Scientist: How does an antibody grip both a basic, glycine-containing loop and the greasy helical surface beside it? This site on a SWIB domain-containing protein from Rhodosorus marinus presents both.

The target sequence is: MNSVLSKVSRVASPAYSGHVRNLARGADKSGSAFYKTYELKPEMASFLGQSSMTSQAALKALYDYINANGLRSGKTITCDSKLKAISGKTEMTPPDVMKMMWQNLVR

The starting antibody Fv, numbered sequentially along each chain, is: VH: DVQLQESGPGLVKPSQSLSLTCSVTGYSITNNYDWNWIRQFPGNKLEWMGYISNNGKTDYNPSLKNRVSITRDTSKNQFFLKLNSVTAEDTARYYCTRSGFFPDYWGQGTLVTVSA VL: DIVMTQSQKFMSTSVGDRVSITCKASQNIFILLAWYQQKPGQSPKLLIYSANLRHTGVPDRFTGSGSGTDFTLTINNMKSEDLADYFCQQDYDNLSTFGAGTKLELK

Predicted structure:
């Protein structure tokens, strides 16, 4: 039941928005891309309840949501209505989740 | 707290079938996650054998798919490994695990020796 | 099959050192890599998932880095309890595979 967004997250939190440098996935870069903070595109920001996150935190939050809602069976993730709205897909694979995360960062 | 425990015969003769049970407490195997069997050979090499998912779907390591089956008894919260036509090369420590994206809970493992 | 190569089978180190264990995938697995610790007589324990996310309860001296094909587990301030075998695992492909392990020993 618990997600990255805890039970007290009436938090559309008074928001923090750090300054974020956009990074393309695959810069070499590659070790450091996950430590930078990105603004989230509107749909993802609404879904995760934050306007910006590191890519690691965003990916962890997506994994936590999928697990908490029982959406994964093997390599198949069956999208609920919220994930379908973001991904445009009815099903995803684990690589698709990572791609969806990157596609929803403002870069 | 989630716990997994393997049980079954520790000695199996060549050409027979190896059968193991994983008993799960603290979480229902039908609720979520994949429920895997992973074995570790002498010399420490790890091999994923297959899983049964919370919804009953299975998938197996292609190198074993003709010999391995994984089933469950949801009323006992148990899942099972059957490996047919064993040889000495199947001697290993067998673990049951739970995984979301990666195995996060492992049983203690049970040693199975295949010997005449 | 995706081959995971840990080129160092043994590594000698001292308490307090910074130790880096490497793992190379035979193809791009993005960040879908985990690290496990296995102490003698115990089952493997998940340390790091998705290349750099620490599992619950893992000390912050353990860090993961890398993406694509080259991955590193780093132990800062090595402690005697860190003597163990370390394995990497990919779960990008339907067939999950493990590295052969790296044994960490005291000098």

Colleague: Its heavy chain makes polar contacts with the target loop from R72 to G74, while its light chain reaches target K75, P94, P95 and M98. The structures are predicted, and every binding verdict is computed from them, not measured.

Scientist: What does light-chain I31F + N52S do?

Colleague: No real change in binding is predicted, so the start remains the incumbent. Light-chain I31 touches target F34, L59 and M98, whereas phenylalanine keeps only M98. The serine meets target F34 and hydrogen-bonds to Q56 through its backbone, but light-chain D91 loses a hydrogen bond to target K75. Gains and losses may cancel.

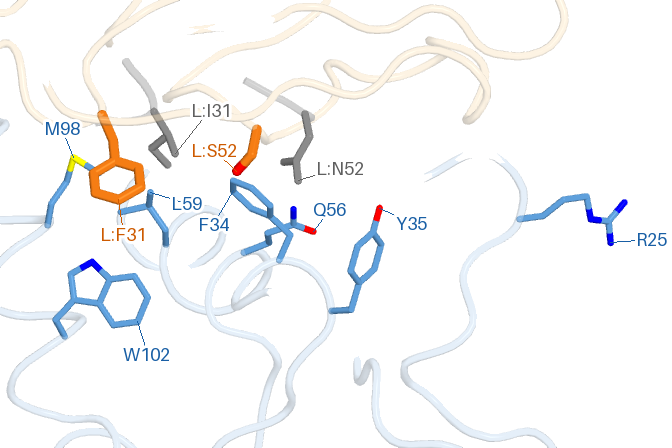
Light-chain I31F + N52S near target F34, Q56 and M98, with old side chains gray, new ones orange and target residues blue. These views use one predicted model apiece and draw its polar contacts as dashes; the text counts only contacts that most of the models share.

Scientist: And heavy-chain G100D?

Colleague: It is predicted to impair binding severely. This CDR-H3 glycine hydrogen-bonds to target R72 through its backbone. Aspartate could in principle pair with arginine, yet no reliable complex emerges.

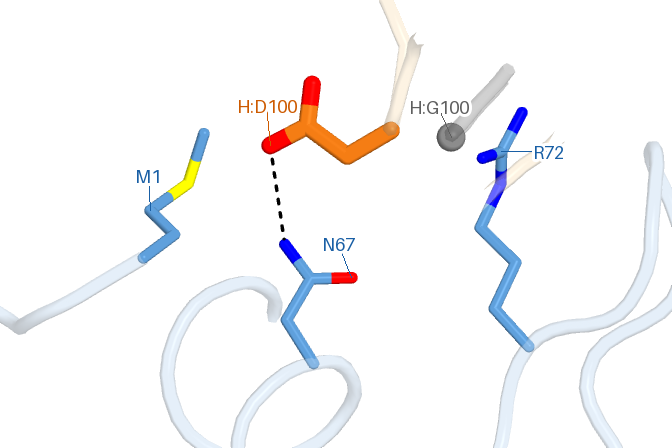
Heavy-chain G100D beside target N67 and R72.

Scientist: How about heavy-chain G100Q + light-chain L32I?

Colleague: The predicted effect is strongly negative. The mutations alter both the glycine at target R72 and a leucine resting on target P94 and P95. With the binding mode uncertain, blame cannot be divided.

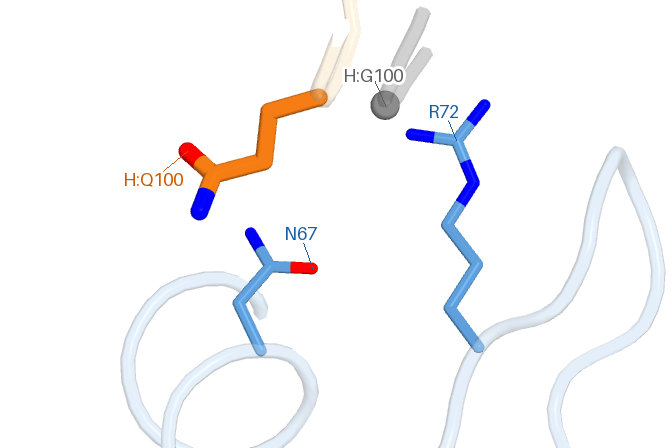
Heavy-chain G100Q beside target N67 and R72.

Scientist: What happens with heavy-chain D34L?

Colleague: That variant is predicted to bind far more weakly, with no dependable placement. The CDR-H1 aspartate forms a salt bridge with target R72 and a hydrogen bond to the G74 backbone. A leucine side chain can supply neither.

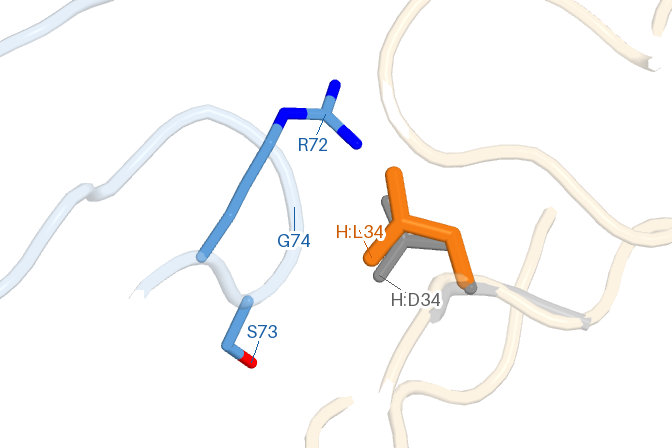
Heavy-chain D34L overlaid on the earlier pose, near target R72, S73 and G74.

Scientist: What about light-chain I31M?

Colleague: It is predicted to bind more tightly and becomes the incumbent. The antibody shifts, and this CDR-L1 position keeps target M98 while giving up F34 and L59. Light-chain F30 also leaves target M98. A flexible, unbranched side chain may fit more easily, but the contacts do not explain the gain.

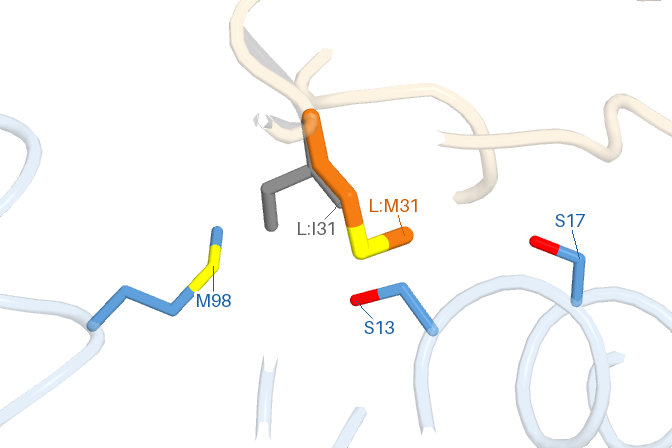
Light-chain I31M near target M98, with the old binder overlaid on the new pose.

Scientist: And light-chain N52S by itself?

Colleague: Predicted binding is essentially unchanged, so the incumbent stays. Despite a shift in pose, both asparagine and serine merely graze target Q56 from CDR-L2.

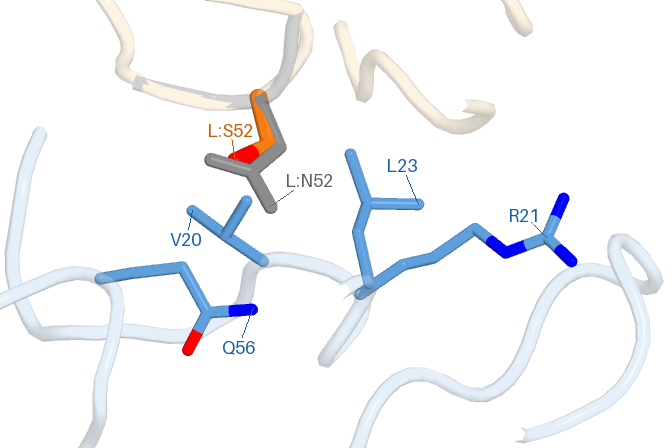
Light-chain N52S near target Q56, with the old binder overlaid on the new pose.

Scientist: How does heavy-chain G100K fare?

Colleague: It is predicted to be very damaging. The glycine's backbone bond to target R72 gives way to an unresolved complex. Acidic, neutral and basic replacements all fare badly, though glutamine came with a second mutation. I infer a need for glycine's small size or backbone freedom.

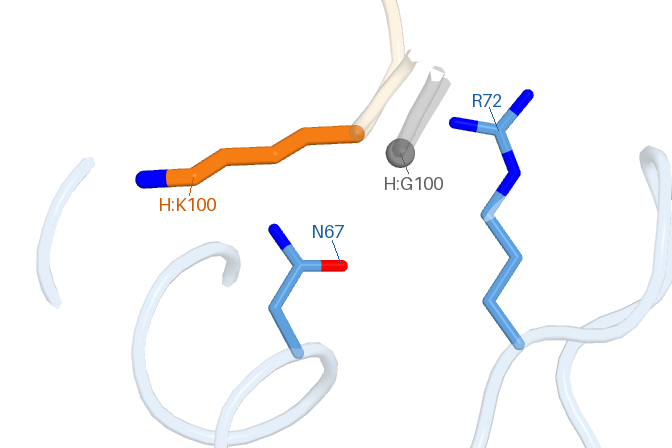
Heavy-chain G100K beside target N67 and R72.

Scientist: What comes of heavy-chain N54R + light-chain Y92S?

Colleague: The pair is predicted to be tolerated, without displacing the incumbent. Heavy-chain N54 only brushes target R72, while arginine hydrogen-bonds to the target's G70 backbone. The serine gives up most of tyrosine's contact with target P95. Other contacts come and go as the antibody moves, so this may be an even trade.

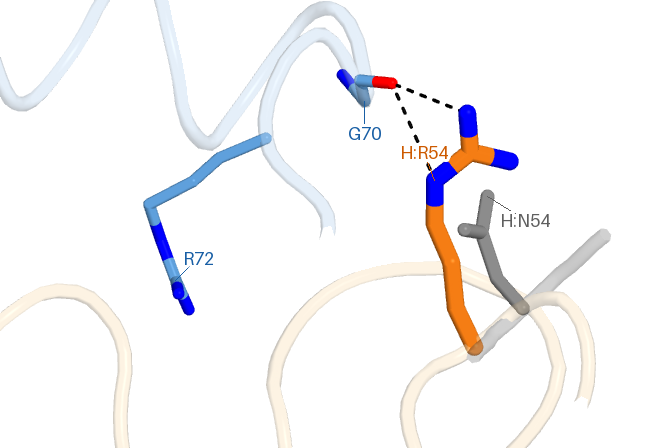
Heavy-chain N54R near target G70 and R72.

Scientist: And light-chain D91G?

Colleague: The predicted effect is neutral, and the incumbent holds. This CDR-L3 position loses salt bridges to target R72 and K75, but glycine makes a backbone hydrogen bond to K75. Light-chain N94 also settles against that lysine, and heavy-chain N32 bonds to target G70, perhaps compensating.

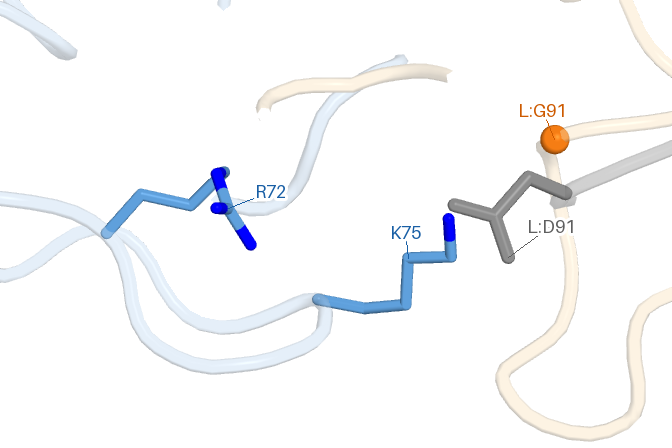
Light-chain D91G beside target R72 and K75.

Scientist: What about heavy-chain D34R + light-chain N94S?

Colleague: Much weaker binding is predicted, with no credible pose. In the incumbent, the aspartate bonds to the target's G74 backbone, and the asparagine scarcely reaches target K75. An arginine facing this basic loop is the likelier culprit, though the trial does not isolate it.

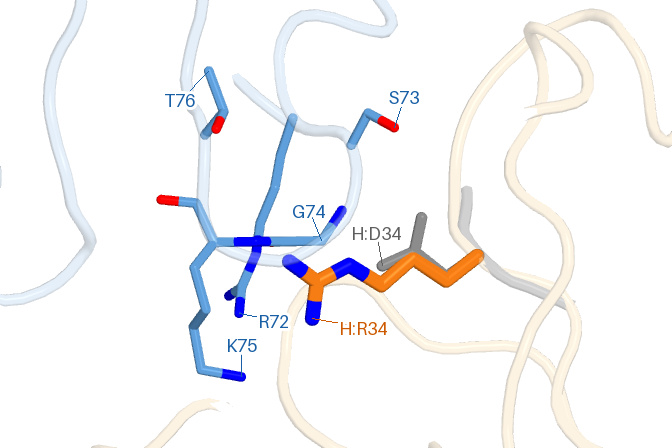
Heavy-chain D34R overlaid on the earlier pose, near target R72, G74 and K75.

Scientist: How does light-chain D91Y do?

Colleague: It is predicted to impair binding greatly. The aspartate pairs with target R72 and K75, while the tyrosine variant cannot be placed reliably. Since glycine also removes the charge and is tolerated, bulk is the more plausible problem.

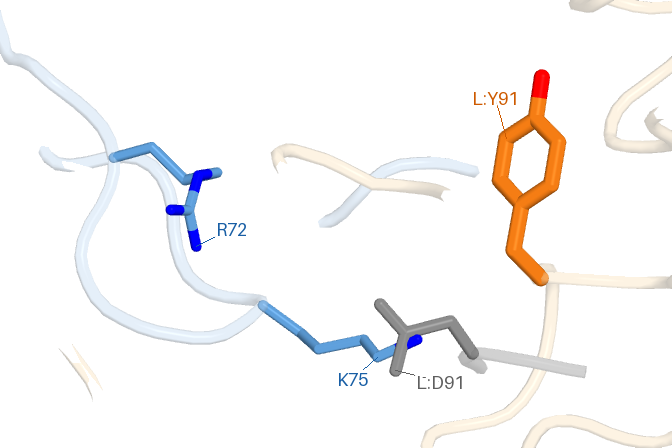
Light-chain D91Y beside target R72 and K75.

Scientist: And light-chain F30L + M31I?

Colleague: This variant is predicted to bind more weakly. Leucine reaches target P95 and M98, where phenylalanine had no stable contact, and isoleucine regains F34 and L59. However, light-chain S50 and L53 lose their packing against target Y63. That loss may matter, and the outcome fits the earlier preference for methionine at light-chain 31.

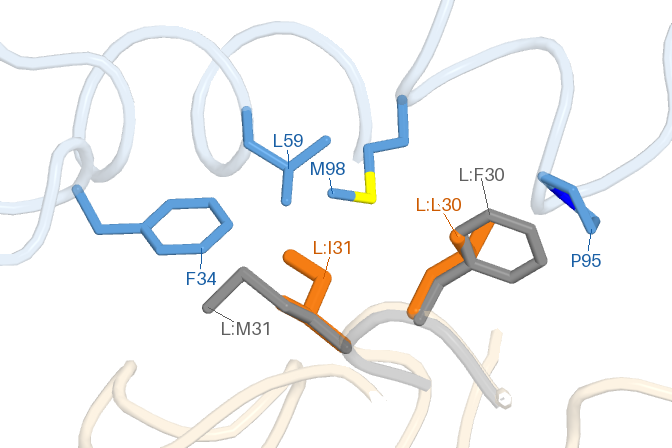
Light-chain F30L + M31I near target F34, L59, P95 and M98, with the old binder overlaid on the new pose.

Scientist: What does light-chain L53I do?

Colleague: It is predicted to improve binding and is carried forward. This CDR-L2 leucine lies against target Q56, K60 and Y63, whereas isoleucine meets Q56 and L59. Branching nearer the backbone may suit that hydrophobic spot on the helix. Light-chain S50 again loses its packing on target Y63, so that loss is not necessarily harmful.

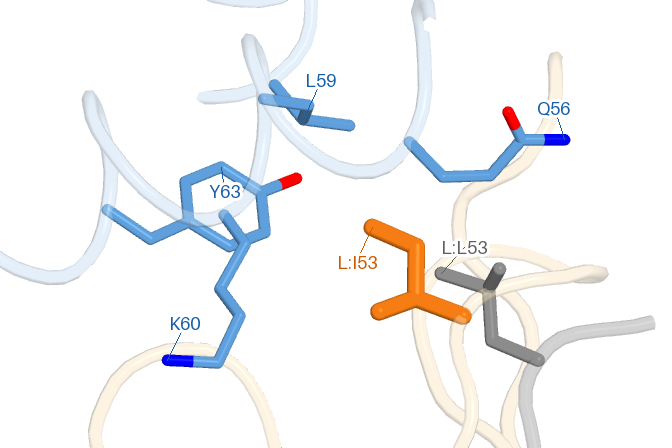
Light-chain L53I among target Q56, L59, K60 and Y63.

Scientist: How about heavy-chain D34Y + light-chain Y92D?

Colleague: The predicted effect is sharply negative, leaving no trustworthy complex. The mutations remove the aspartate that holds target R72 and G74 and the ring that covers target P95. Either could contribute, but every replacement of heavy-chain D34 has come with a steep predicted loss.

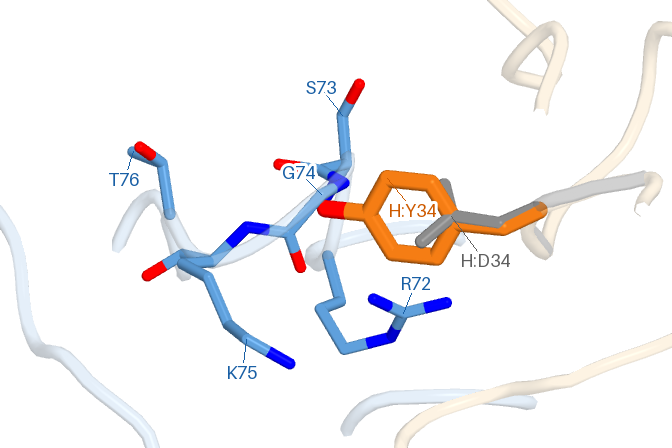
Heavy-chain D34Y overlaid on the earlier pose, near target R72, G74 and K75.

Scientist: And light-chain F30L + N52S?

Colleague: Together they are predicted to be advantageous, giving a new incumbent. Unlike the disengaged phenylalanine, leucine nestles against target P95, M98 and K99. Where asparagine simply rested on target Q56, serine hydrogen-bonds to it and makes a backbone bond with target Y35. Neither mutation helped evidently in earlier trials, so the benefit may depend on their pairing or on light-chain M31 and I53.

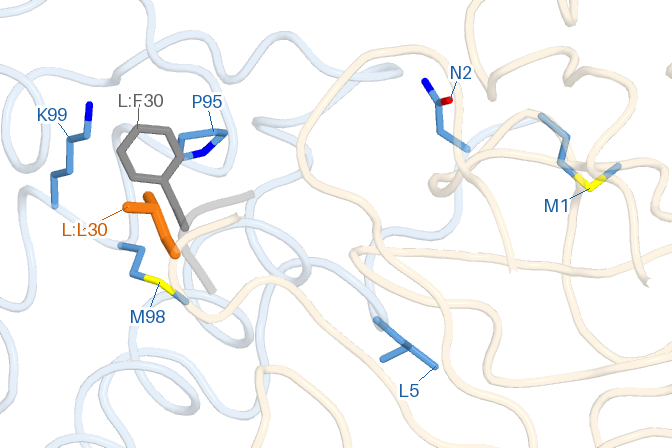
Light-chain F30L near target P95, M98 and K99.

Scientist: What happens with heavy-chain S53D + light-chain D91G?

Colleague: Binding is predicted to weaken, so both are dropped. The new aspartate keeps serine's hydrogen bond to target S73, but heavy-chain N55 loses its own. The glycine forfeits a salt bridge to target K75. It was tolerated earlier, which casts suspicion on heavy-chain S53D, although the background has changed.

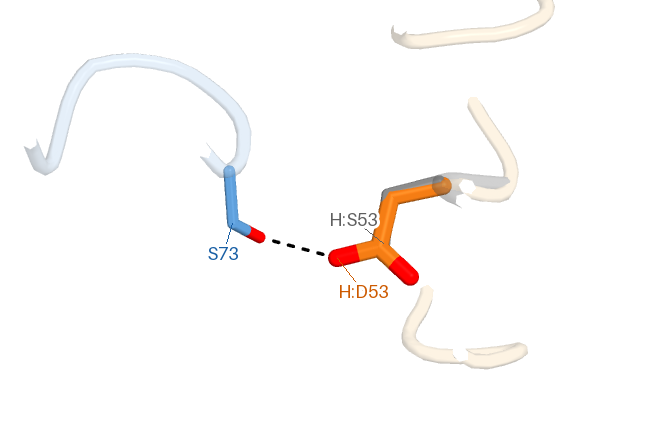
Heavy-chain S53D beside target S73, with the old binder overlaid on the new pose.

Scientist: Which design comes out best overall?

Colleague: The one carrying light-chain F30L + I31M + N52S + L53I. It is predicted to bind far more tightly than the start, with a confidently modelled interface.

Its sequence is: VH: DVQLQESGPGLVKPSQSLSLTCSVTGYSITNNYDWNWIRQFPGNKLEWMGYISNNGKTDYNPSLKNRVSITRDTSKNQFFLKLNSVTAEDTARYYCTRSGFFPDYWGQGTLVTVSA VL: DIVMTQSQKFMSTSVGDRVSITCKASQNILMLLAWYQQKPGQSPKLLIYSASIRHTGVPDRFTGSGSGTDFTLTINNMKSEDLADYFCQQDYDNLSTFGAGTKLELK

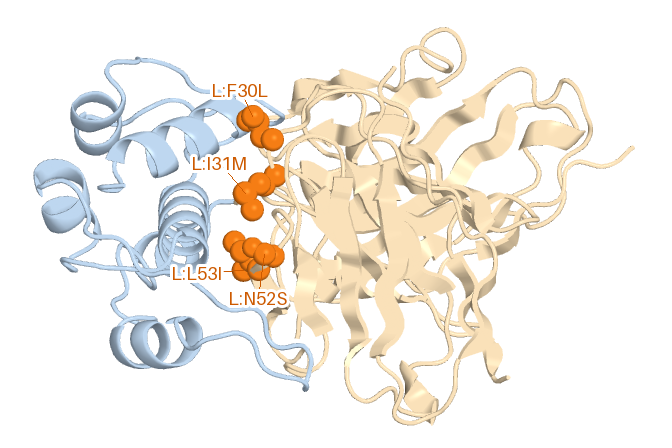
The final complex, with the target pale blue, the binder pale orange and the mutated side chains as orange spheres.

Scientist: So what does this target want from a binder?

Colleague: At the basic loop, the predictions favor keeping heavy-chain D34 for target R72 and G74, and heavy-chain G100 for its backbone bond to R72. Heavy-chain S53 and N55 supply hydrogen bonds to target S73, while heavy-chain F101, never varied, covers target Y63, I66 and P94.

On the helices, they favor nonaromatic hydrophobic side chains: light-chain L30, M31 and L32 around target P95 and M98, and light-chain I53 against target L59. Light-chain S52 adds a small polar partner for target Q56.

They argue against adding a side chain at heavy-chain 100, replacing the acid at heavy-chain 34, or putting a bulky ring at light-chain 91.